# Editing a minibinder against I-Kappa-B like protein I1

The target was I-Kappa-B like protein I1: MVPPEEIASASNPDIEGENILHFLCREGDITDLMAFKNVISDANRHLVLQFNRHGKQCVHIVSNPGIADPQEKLKLLMEWGADINGQERVFGNTPLHIAAYTQNHKLATWLCNQPGINMGISNYLFKTPYYVACERHDIKIMNILRAKGGQCRIYRCNEAWLFTRNY

The starting minibinder was: MSSYEEEFDRFMDEFERIQEDYLRRLEEGGDEDEIFDEYLAEMERFHNENEDIYYFEDELRRRR

Computed backbone of the complex, before any changes:
Amino acid sequence: MVPPEEIASASNPDIEGENILHFLCREGDITDLMAFKNVISDANRHLVLQFNRHGKQCVHIVSNPGIADPQEKLKLLMEWGADINGQERVFGNTPLHIAAYTQNHKLATWLCNQPGINMGISNYLFKTPYYVACERHDIKIMNILRAKGGQCRIYRCNEAWLFTRNY
Amino acid sequence: MSSYEEEFDRFMDEFERIQEDYLRRLEEGGDEDEIFDEYLAEMERFHNENEDIYYFEDELRRRR
């Protein structure tokens, strides 16, 4: 349980480049994140879109394996303005890419049913989530994505996306 | 600094080295399509070799 005073004092990223929402998304459960709902405001809503030192927004953190209550957390984050189609800075993965890479069938199913989900986004390796599923031979995710119009294609740009961790 | 953060720093150092090599090769001239294809292949290999650091952070932190 995160103390209420720490929640109310949400601030800029800490020593590891993480803000309070990054921490709650990774270490807390849904009740910890719901406690932040009571203190969210125009002054701190921007935290929802900040990247940590690992190049990830909250939506990417909650999509990683082993995170508690990922669908519920994503729902709250989206209510606060998070981008379900956001690309993390290192490989350009969306939450759906992460689900495909880590073979998270439940999360993939849930993400595909979300309003505004864009299954056609290519990461910086020029792979869509469907292509990732094909590459991993994950028939279940391939079927989930095909039911929603996913296609196994690569769209290529001849310019690399470049990122440094200094920002 | 935790052991995970040290591993992540080394991961990012290698990531940046791959990008710097790509930019240097472009500046030195040569077949840009070939240079890009080799960069993409190297970055894909790098991604596949470092999935534990990038996706399984919680598991690595628990082992420390």

Every structure and every change in binding described here was computed, not measured.

## p.Phe11Tyr and p.Asp37Leu

The first mutant altered binder Phe11, which rested against target Val90 and Phe91, and binder Asp37, which formed a salt bridge with target Arg156. Predicted affinity was lower than for the starting design. The binder shifted, Tyr11 only grazed the two hydrophobic residues, and Leu37 found no steady partner. Looser packing and the lost charge pair may both have contributed.

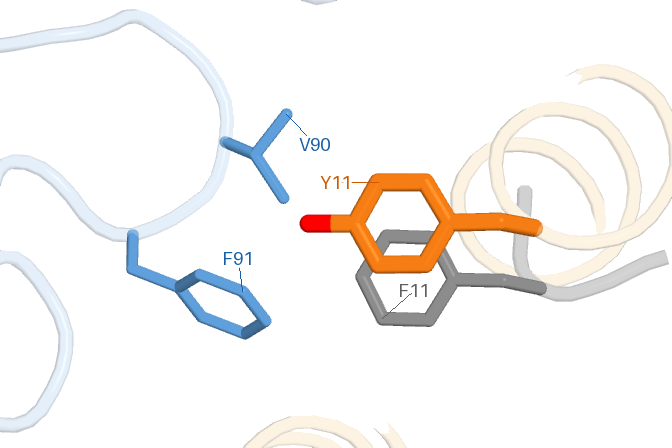
The p.Phe11Tyr edit, with the old side chain in gray, the new one in orange, and target Val90 and Phe91 in blue. Throughout, dashed lines are the polar contacts of just the one model drawn; the text counts only contacts that most of the models share.

## p.Phe8Lys and p.Asp37Arg

Positive side chains replaced binder Phe8, which lay against target His54, and Asp37, the partner of target Arg156. This mutant came out far behind the start in the prediction. It could not be placed reliably on the target, though repulsion between the two arginines is a plausible cause.

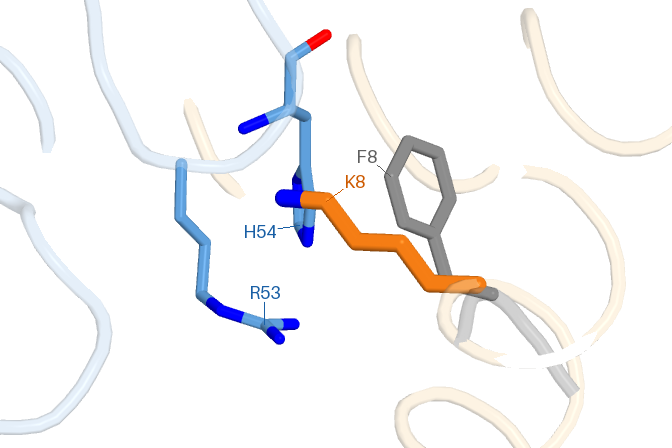
The p.Phe8Lys edit, overlaid on the earlier pose, with target Arg53 and His54.

## p.Leu40Phe and p.Arg61Met

Binder Leu40 touched target Leu125 and Phe126, while binder Arg61 sat near the like-charged target Arg26. Changing them to phenylalanine and methionine was predicted to diminish binding greatly. Met61 made no lasting contact, and both Phe40 and binder Met43 lost target Leu125, suggesting that the ring fitted this patch poorly.

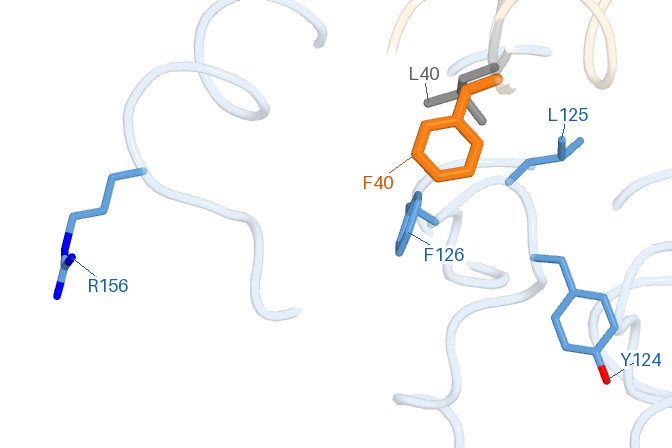
The p.Leu40Phe edit beside target Leu125, Phe126 and Arg156.

## p.Asp33Lys and p.Glu51Ile

Lysine replaced binder Asp33, which grazed target Asn158, and isoleucine replaced Glu51, which paired with target Arg136. Predicted affinity was higher, and this mutant became the current lead.

Lys33 merely brushed target Trp161, and Ile51 had no steady partner. Elsewhere, binder Phe15 gained target Phe91 and binder Glu57 paired with target Lys56, while some contacts with target Phe163 and Arg165 disappeared. The new side chains' own contacts do not explain the gain.

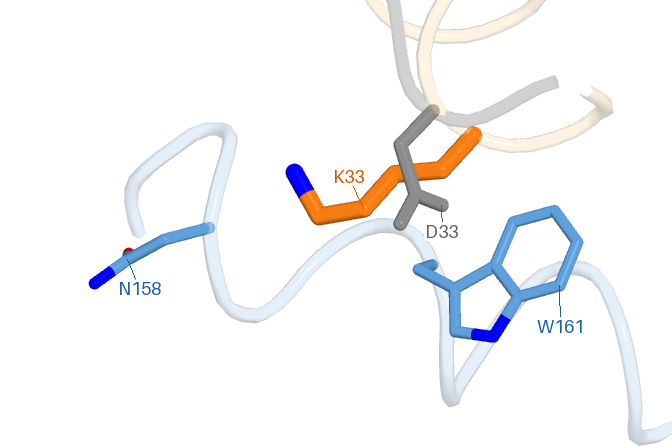
The p.Asp33Lys edit near target Asn158 and Trp161.

## p.Tyr4Gln and p.Phe56His

Binder Tyr4 lightly touched target His54, and binder Phe56 leaned on target Pro65 and Thr102. With glutamine and histidine in their places, predicted affinity was much lower than the current lead's. Gln4 made no stable contact and His56 kept only Pro65. The smaller, more polar side chains probably buried less hydrophobic surface.

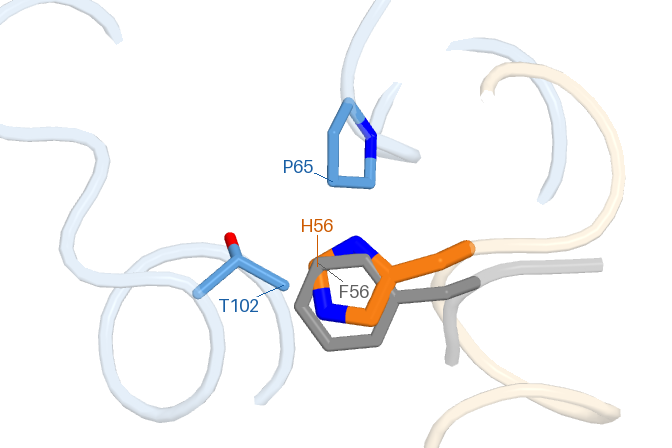
The p.Phe56His edit with target Pro65 and Thr102.

## p.Glu32Pro and p.Glu44Asp

Of the two binder glutamates edited here, Glu32 had no steady partner, while Glu44 paired with target Lys127 near the negative target Glu135. The mutant came out behind in the prediction. Asp44 kept both neighbours and Pro32 stayed unengaged, but binder Glu57 lost its salt bridge. Proline and aspartate both suit helices less than glutamate does, so the second helix may have been unsettled.

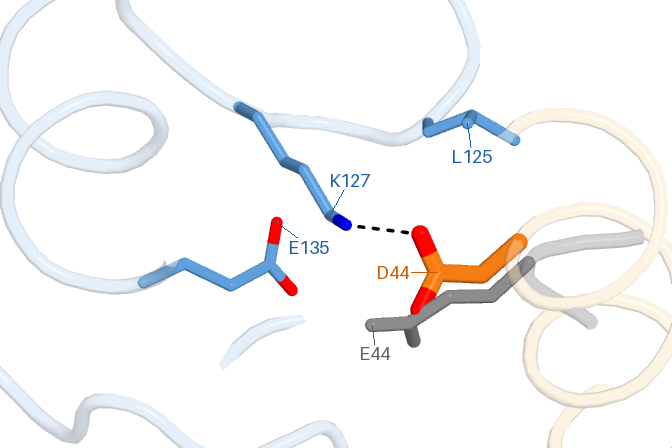
The p.Glu44Asp edit among target Leu125, Lys127 and Glu135.

## p.Glu44His and p.Glu57Trp

Histidine and tryptophan replaced binder Glu44 and Glu57, which formed salt bridges with target Lys127 and Lys56, respectively. The pair was predicted to diminish binding sharply. No dependable bound arrangement emerged, perhaps because two charge pairs were removed together.

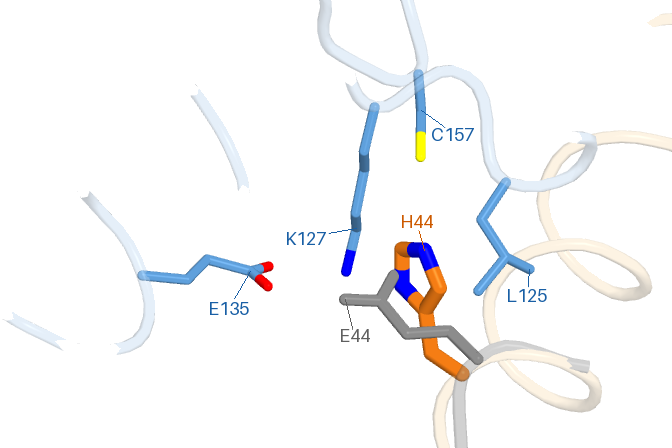
The p.Glu44His edit, overlaid on the earlier pose, near target Lys127 and Glu135.

## p.Glu5Asn and p.Leu40Val

Binder Glu5 paired with target Arg53 and hydrogen-bonded to target His54, while binder Leu40 covered target Leu125 and Phe126. Predicted affinity was lower with asparagine and valine at these positions. The binder moved, Asn5 held neither partner, and Val40 retained only Phe126. Shorter reach and the missing charge were likely reasons.

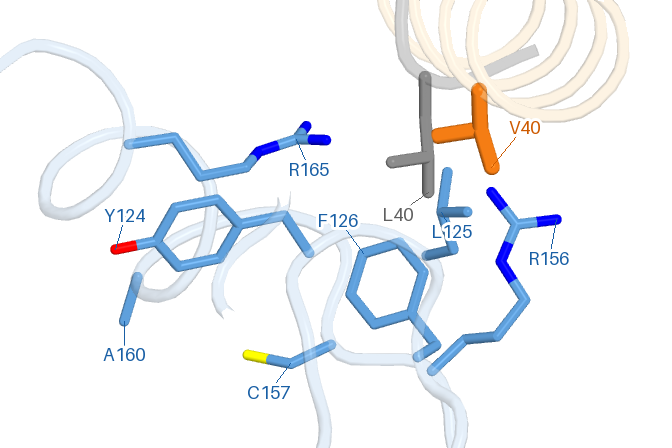
The p.Leu40Val edit with target Leu125, Phe126 and their neighbours.

## p.Leu40Val and p.His47Tyr

The same valine edit was combined with tyrosine at binder His47, which nestled among target Phe91, Tyr101 and Leu125. In the prediction, this mutant fell far behind the current lead. The binder shifted, with Val40 losing target Leu125 and Tyr47 losing target Tyr101. The larger ring may not have fitted the histidine's space.

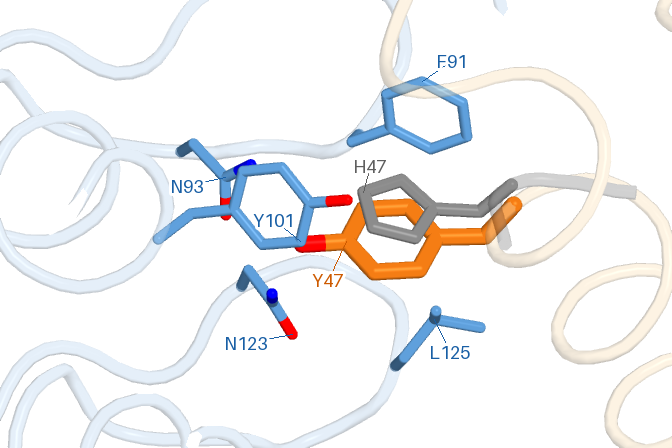
The p.His47Tyr edit among target Phe91, Tyr101 and Leu125.

## p.Glu5Tyr and p.His47Phe

Tyrosine replaced binder Glu5, the partner of target Arg53 and His54, and phenylalanine took over from His47 against target Phe91, Tyr101 and Leu125. Predicted affinity was far lower. Phe47 kept those neighbours, but Tyr5 instead bonded to the backbone of target Asp14, and binder Tyr55 left target Tyr101 and Thr102. Either edit could have driven the accompanying shift in the binder's position.

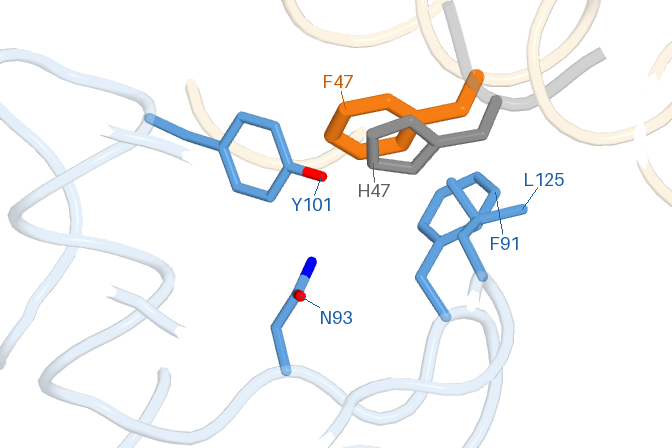
The p.His47Phe edit with target Phe91, Asn93, Tyr101 and Leu125.

## p.Phe46Val and p.Tyr55Ser

This mutant shrank two binder aromatics. Phe46 lay on target Phe91, while Tyr55 hydrogen-bonded to target Asn93 and pressed against target Ile98, Tyr101 and Thr102. The edits were predicted to diminish binding severely, and the modelled placement was uncertain. Valine and serine were probably too small to fill in for the rings.

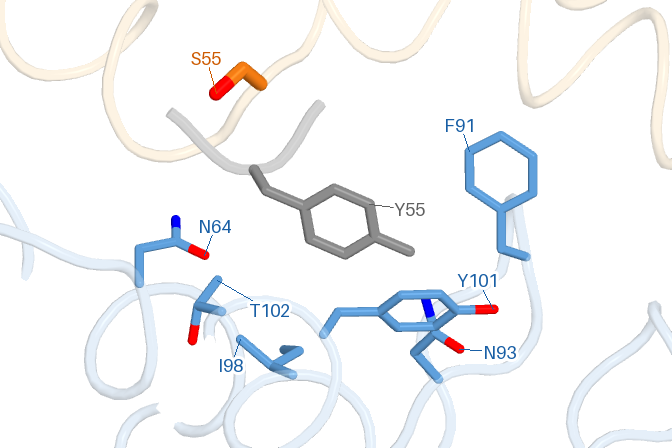
The p.Tyr55Ser edit beside target Asn93, Ile98, Tyr101 and Thr102.

## p.Phe15Tyr and p.Asp58Ala

Binder Phe15 rested on target Val90 and Phe91, and binder Asp58 skimmed target Arg26, Pro65 and Ile67. With tyrosine and alanine there, the mutant came out ahead in the prediction, and both edits joined the current lead.

Tyr15 preserved the packing and added a hydrogen bond to the backbone of target Val90. Ala58 brushed the target loop from Pro65 to Ile67, and binder Glu57 switched from target Lys56 to Arg26. The extra hydrogen bond is an attractive explanation, although the alanine may also have helped.

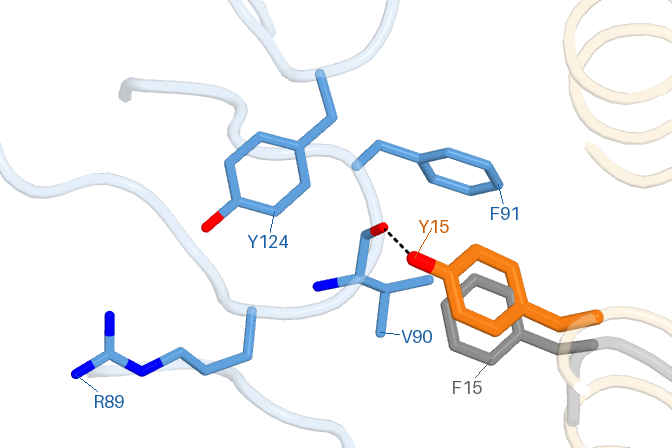
The p.Phe15Tyr edit next to target Val90 and Phe91.

## p.Tyr54Glu and p.Glu57Gln

Binder Tyr54 sat among target Lys56, Glu88, Val90 and Phe91, hydrogen-bonding to the first two, and binder Glu57 paired with target Arg26. Substituting glutamate and glutamine left predicted affinity much lower, with no trustworthy bound structure. Trading a well-packed ring for a negative charge near target Glu88 was probably costly, as was neutralizing binder position 57.

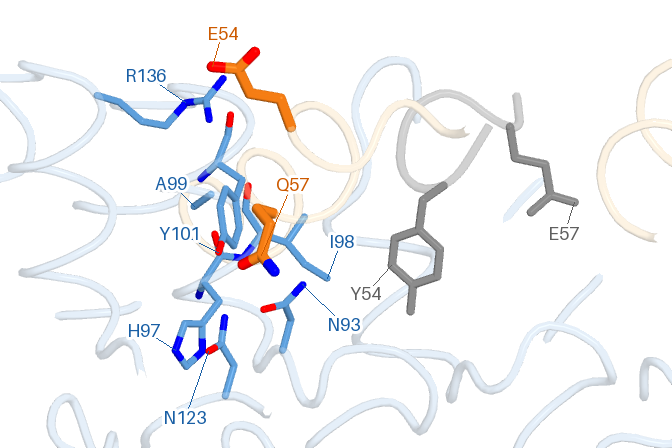
The p.Tyr54Glu and p.Glu57Gln edits, overlaid on the earlier pose, with target Asn93, Ile98 and Tyr101.

## p.His47Ile and p.Glu57Tyr

Isoleucine replaced binder His47 beside target Phe91, Tyr101 and Leu125, and tyrosine replaced Glu57 opposite target Arg26. The prediction put this mutant far behind and left its position unresolved. A branched side chain may have been a poor substitute for the flat histidine, and tyrosine could not supply a salt bridge.

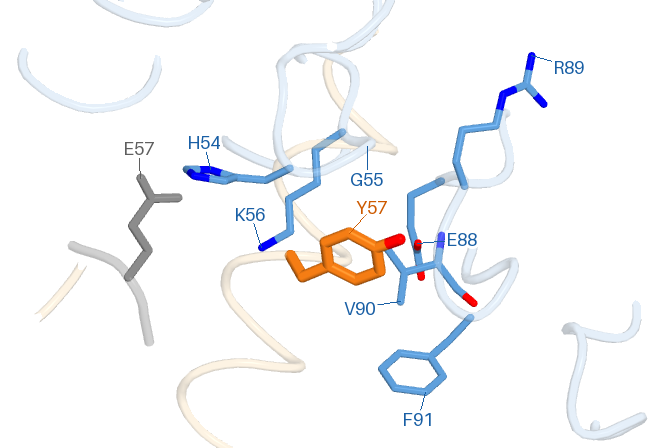
The p.Glu57Tyr edit, overlaid on the earlier pose, with target His54, Lys56 and Glu88.

## p.Tyr4Trp and p.His47Leu

In the current lead, Tyr4 lay against target His54, and His47 still met target Phe91, Tyr101 and Leu125. Introducing tryptophan and leucine was predicted to diminish binding greatly. Trp4 stayed on His54, but binder Glu5 lost its hydrogen bond there, and Leu47 missed Leu125. Hydrophobicity alone seemed insufficient at position 47.

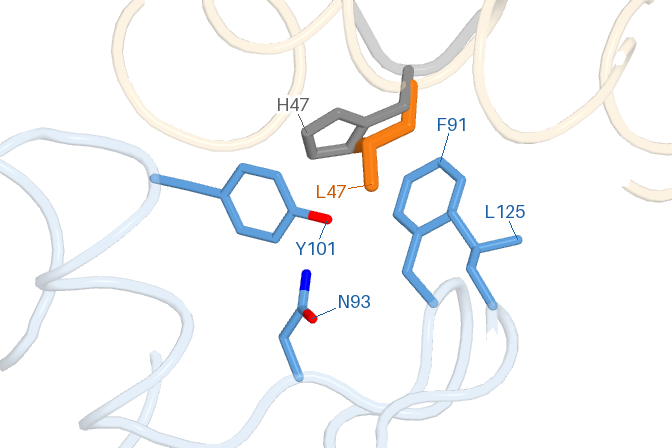
The p.His47Leu edit among target Phe91, Tyr101 and Leu125.

## p.Lys33Glu and p.Glu59Val

Neither Lys33 nor Glu59 of the binder had a steady partner on the target. With glutamate and valine in their places, predicted affinity was higher, making this mutant the current lead.

Glu33 brushed target Asn158, and Val59 grazed target Pro65 and Gly66. Binder Asp9 gained a salt bridge with target Arg165, and binder Met12 returned to target Phe163 and Arg165. The benefit may have been indirect, through better seating against the target's C-terminal loop.

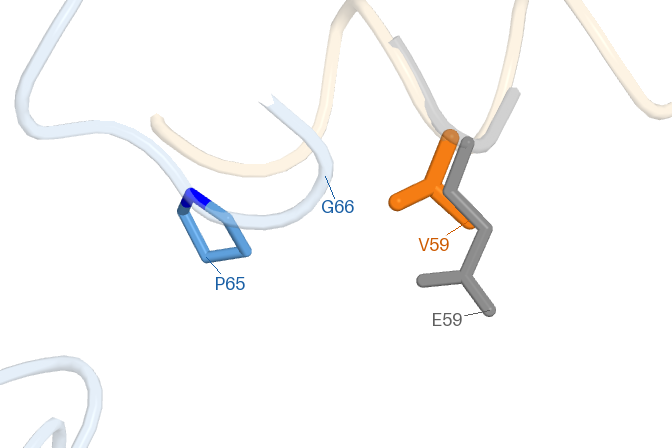
The p.Glu59Val edit near target Pro65 and Gly66.

## p.Met12Phe and p.His47Gln

Phenylalanine replaced binder Met12, which touched target Phe163 and Arg165, and glutamine replaced His47 among target Phe91, Tyr101 and Leu125. The mutant came out far behind in the prediction. Phe12 met target His54 and Val90 instead, while Gln47 hydrogen-bonded to target Asn93 and Tyr101 but lost Leu125. The new bonds apparently could not offset the losses, which included binder Asp9's salt bridge with target Arg53.

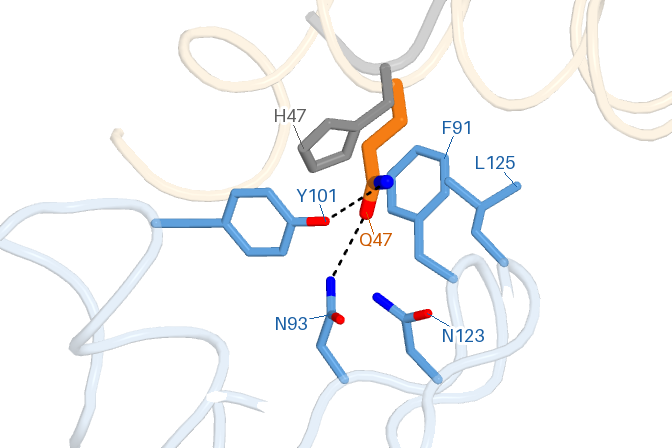
The p.His47Gln edit with target Phe91, Asn93, Tyr101 and Leu125.

## p.Tyr22Asn and p.Glu57Phe

Binder Tyr22 rested on target Ala160, while binder Glu57 paired with target Arg26 and hydrogen-bonded to target His54, close to target Glu18. Predicted affinity was far lower with asparagine and phenylalanine. No reliable complex emerged, plausibly because one edit removed packing and the other removed polar anchoring.

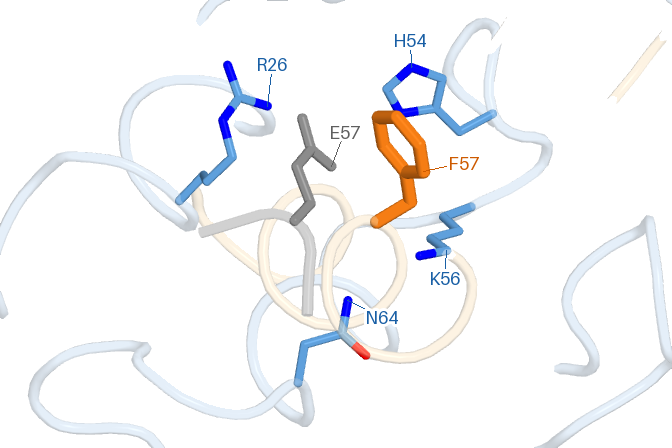
The p.Glu57Phe edit, overlaid on the earlier pose, near target Arg26, His54 and Lys56.

## The design with p.Phe15Tyr, p.Asp33Glu, p.Glu51Ile, p.Asp58Ala and p.Glu59Val

The best design came out far ahead of the start in the prediction, with a confidently modelled interface. Its sequence was: MSSYEEEFDRFMDEYERIQEDYLRRLEEGGDEEEIFDEYLAEMERFHNENIDIYYFEAVLRRRR

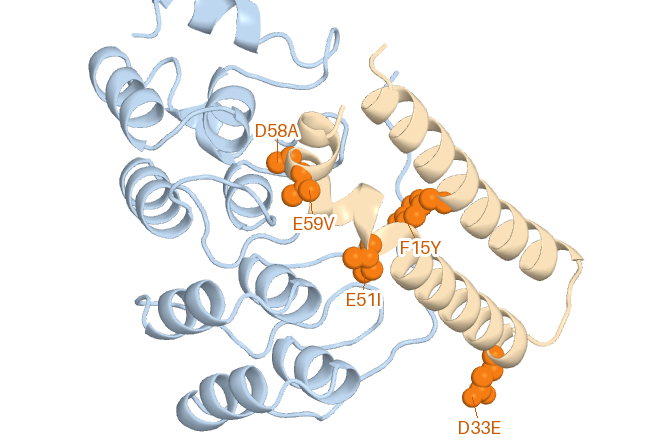
The whole complex, with the target in pale blue, the binder in pale orange, and side chains that differ from the start as orange spheres.

## What this target wants from a binder

The predictions favored an aromatic cluster around target Val90 and Phe91, supplied by binder Phe11, Tyr15, Phe46 and Tyr54, with the tyrosines adding hydrogen bonds. Binder Tyr55 similarly combined packing near target Tyr101 with a bond to target Asn93. Hydrophobic binder residues Met12, Tyr22 and Phe36 lined the target's C-terminal loop, and leucine appeared to be a good size at binder position 40.

Around this core, the predictions favored acidic binder residues facing basic target residues: Glu5 and Asp9 at Arg53, Asp37 at Arg156, Glu44 at Lys127, and Glu57 at Arg26.

Because edits came in pairs, no single effect was isolated. Still, the predictions argued against shrinking the core aromatics, removing those acids, or replacing binder His47, where aromatic, aliphatic and polar substitutes all accompanied large losses. Predicted gains came with edits at the edge of the interface and with an added hydroxyl that left existing packing intact.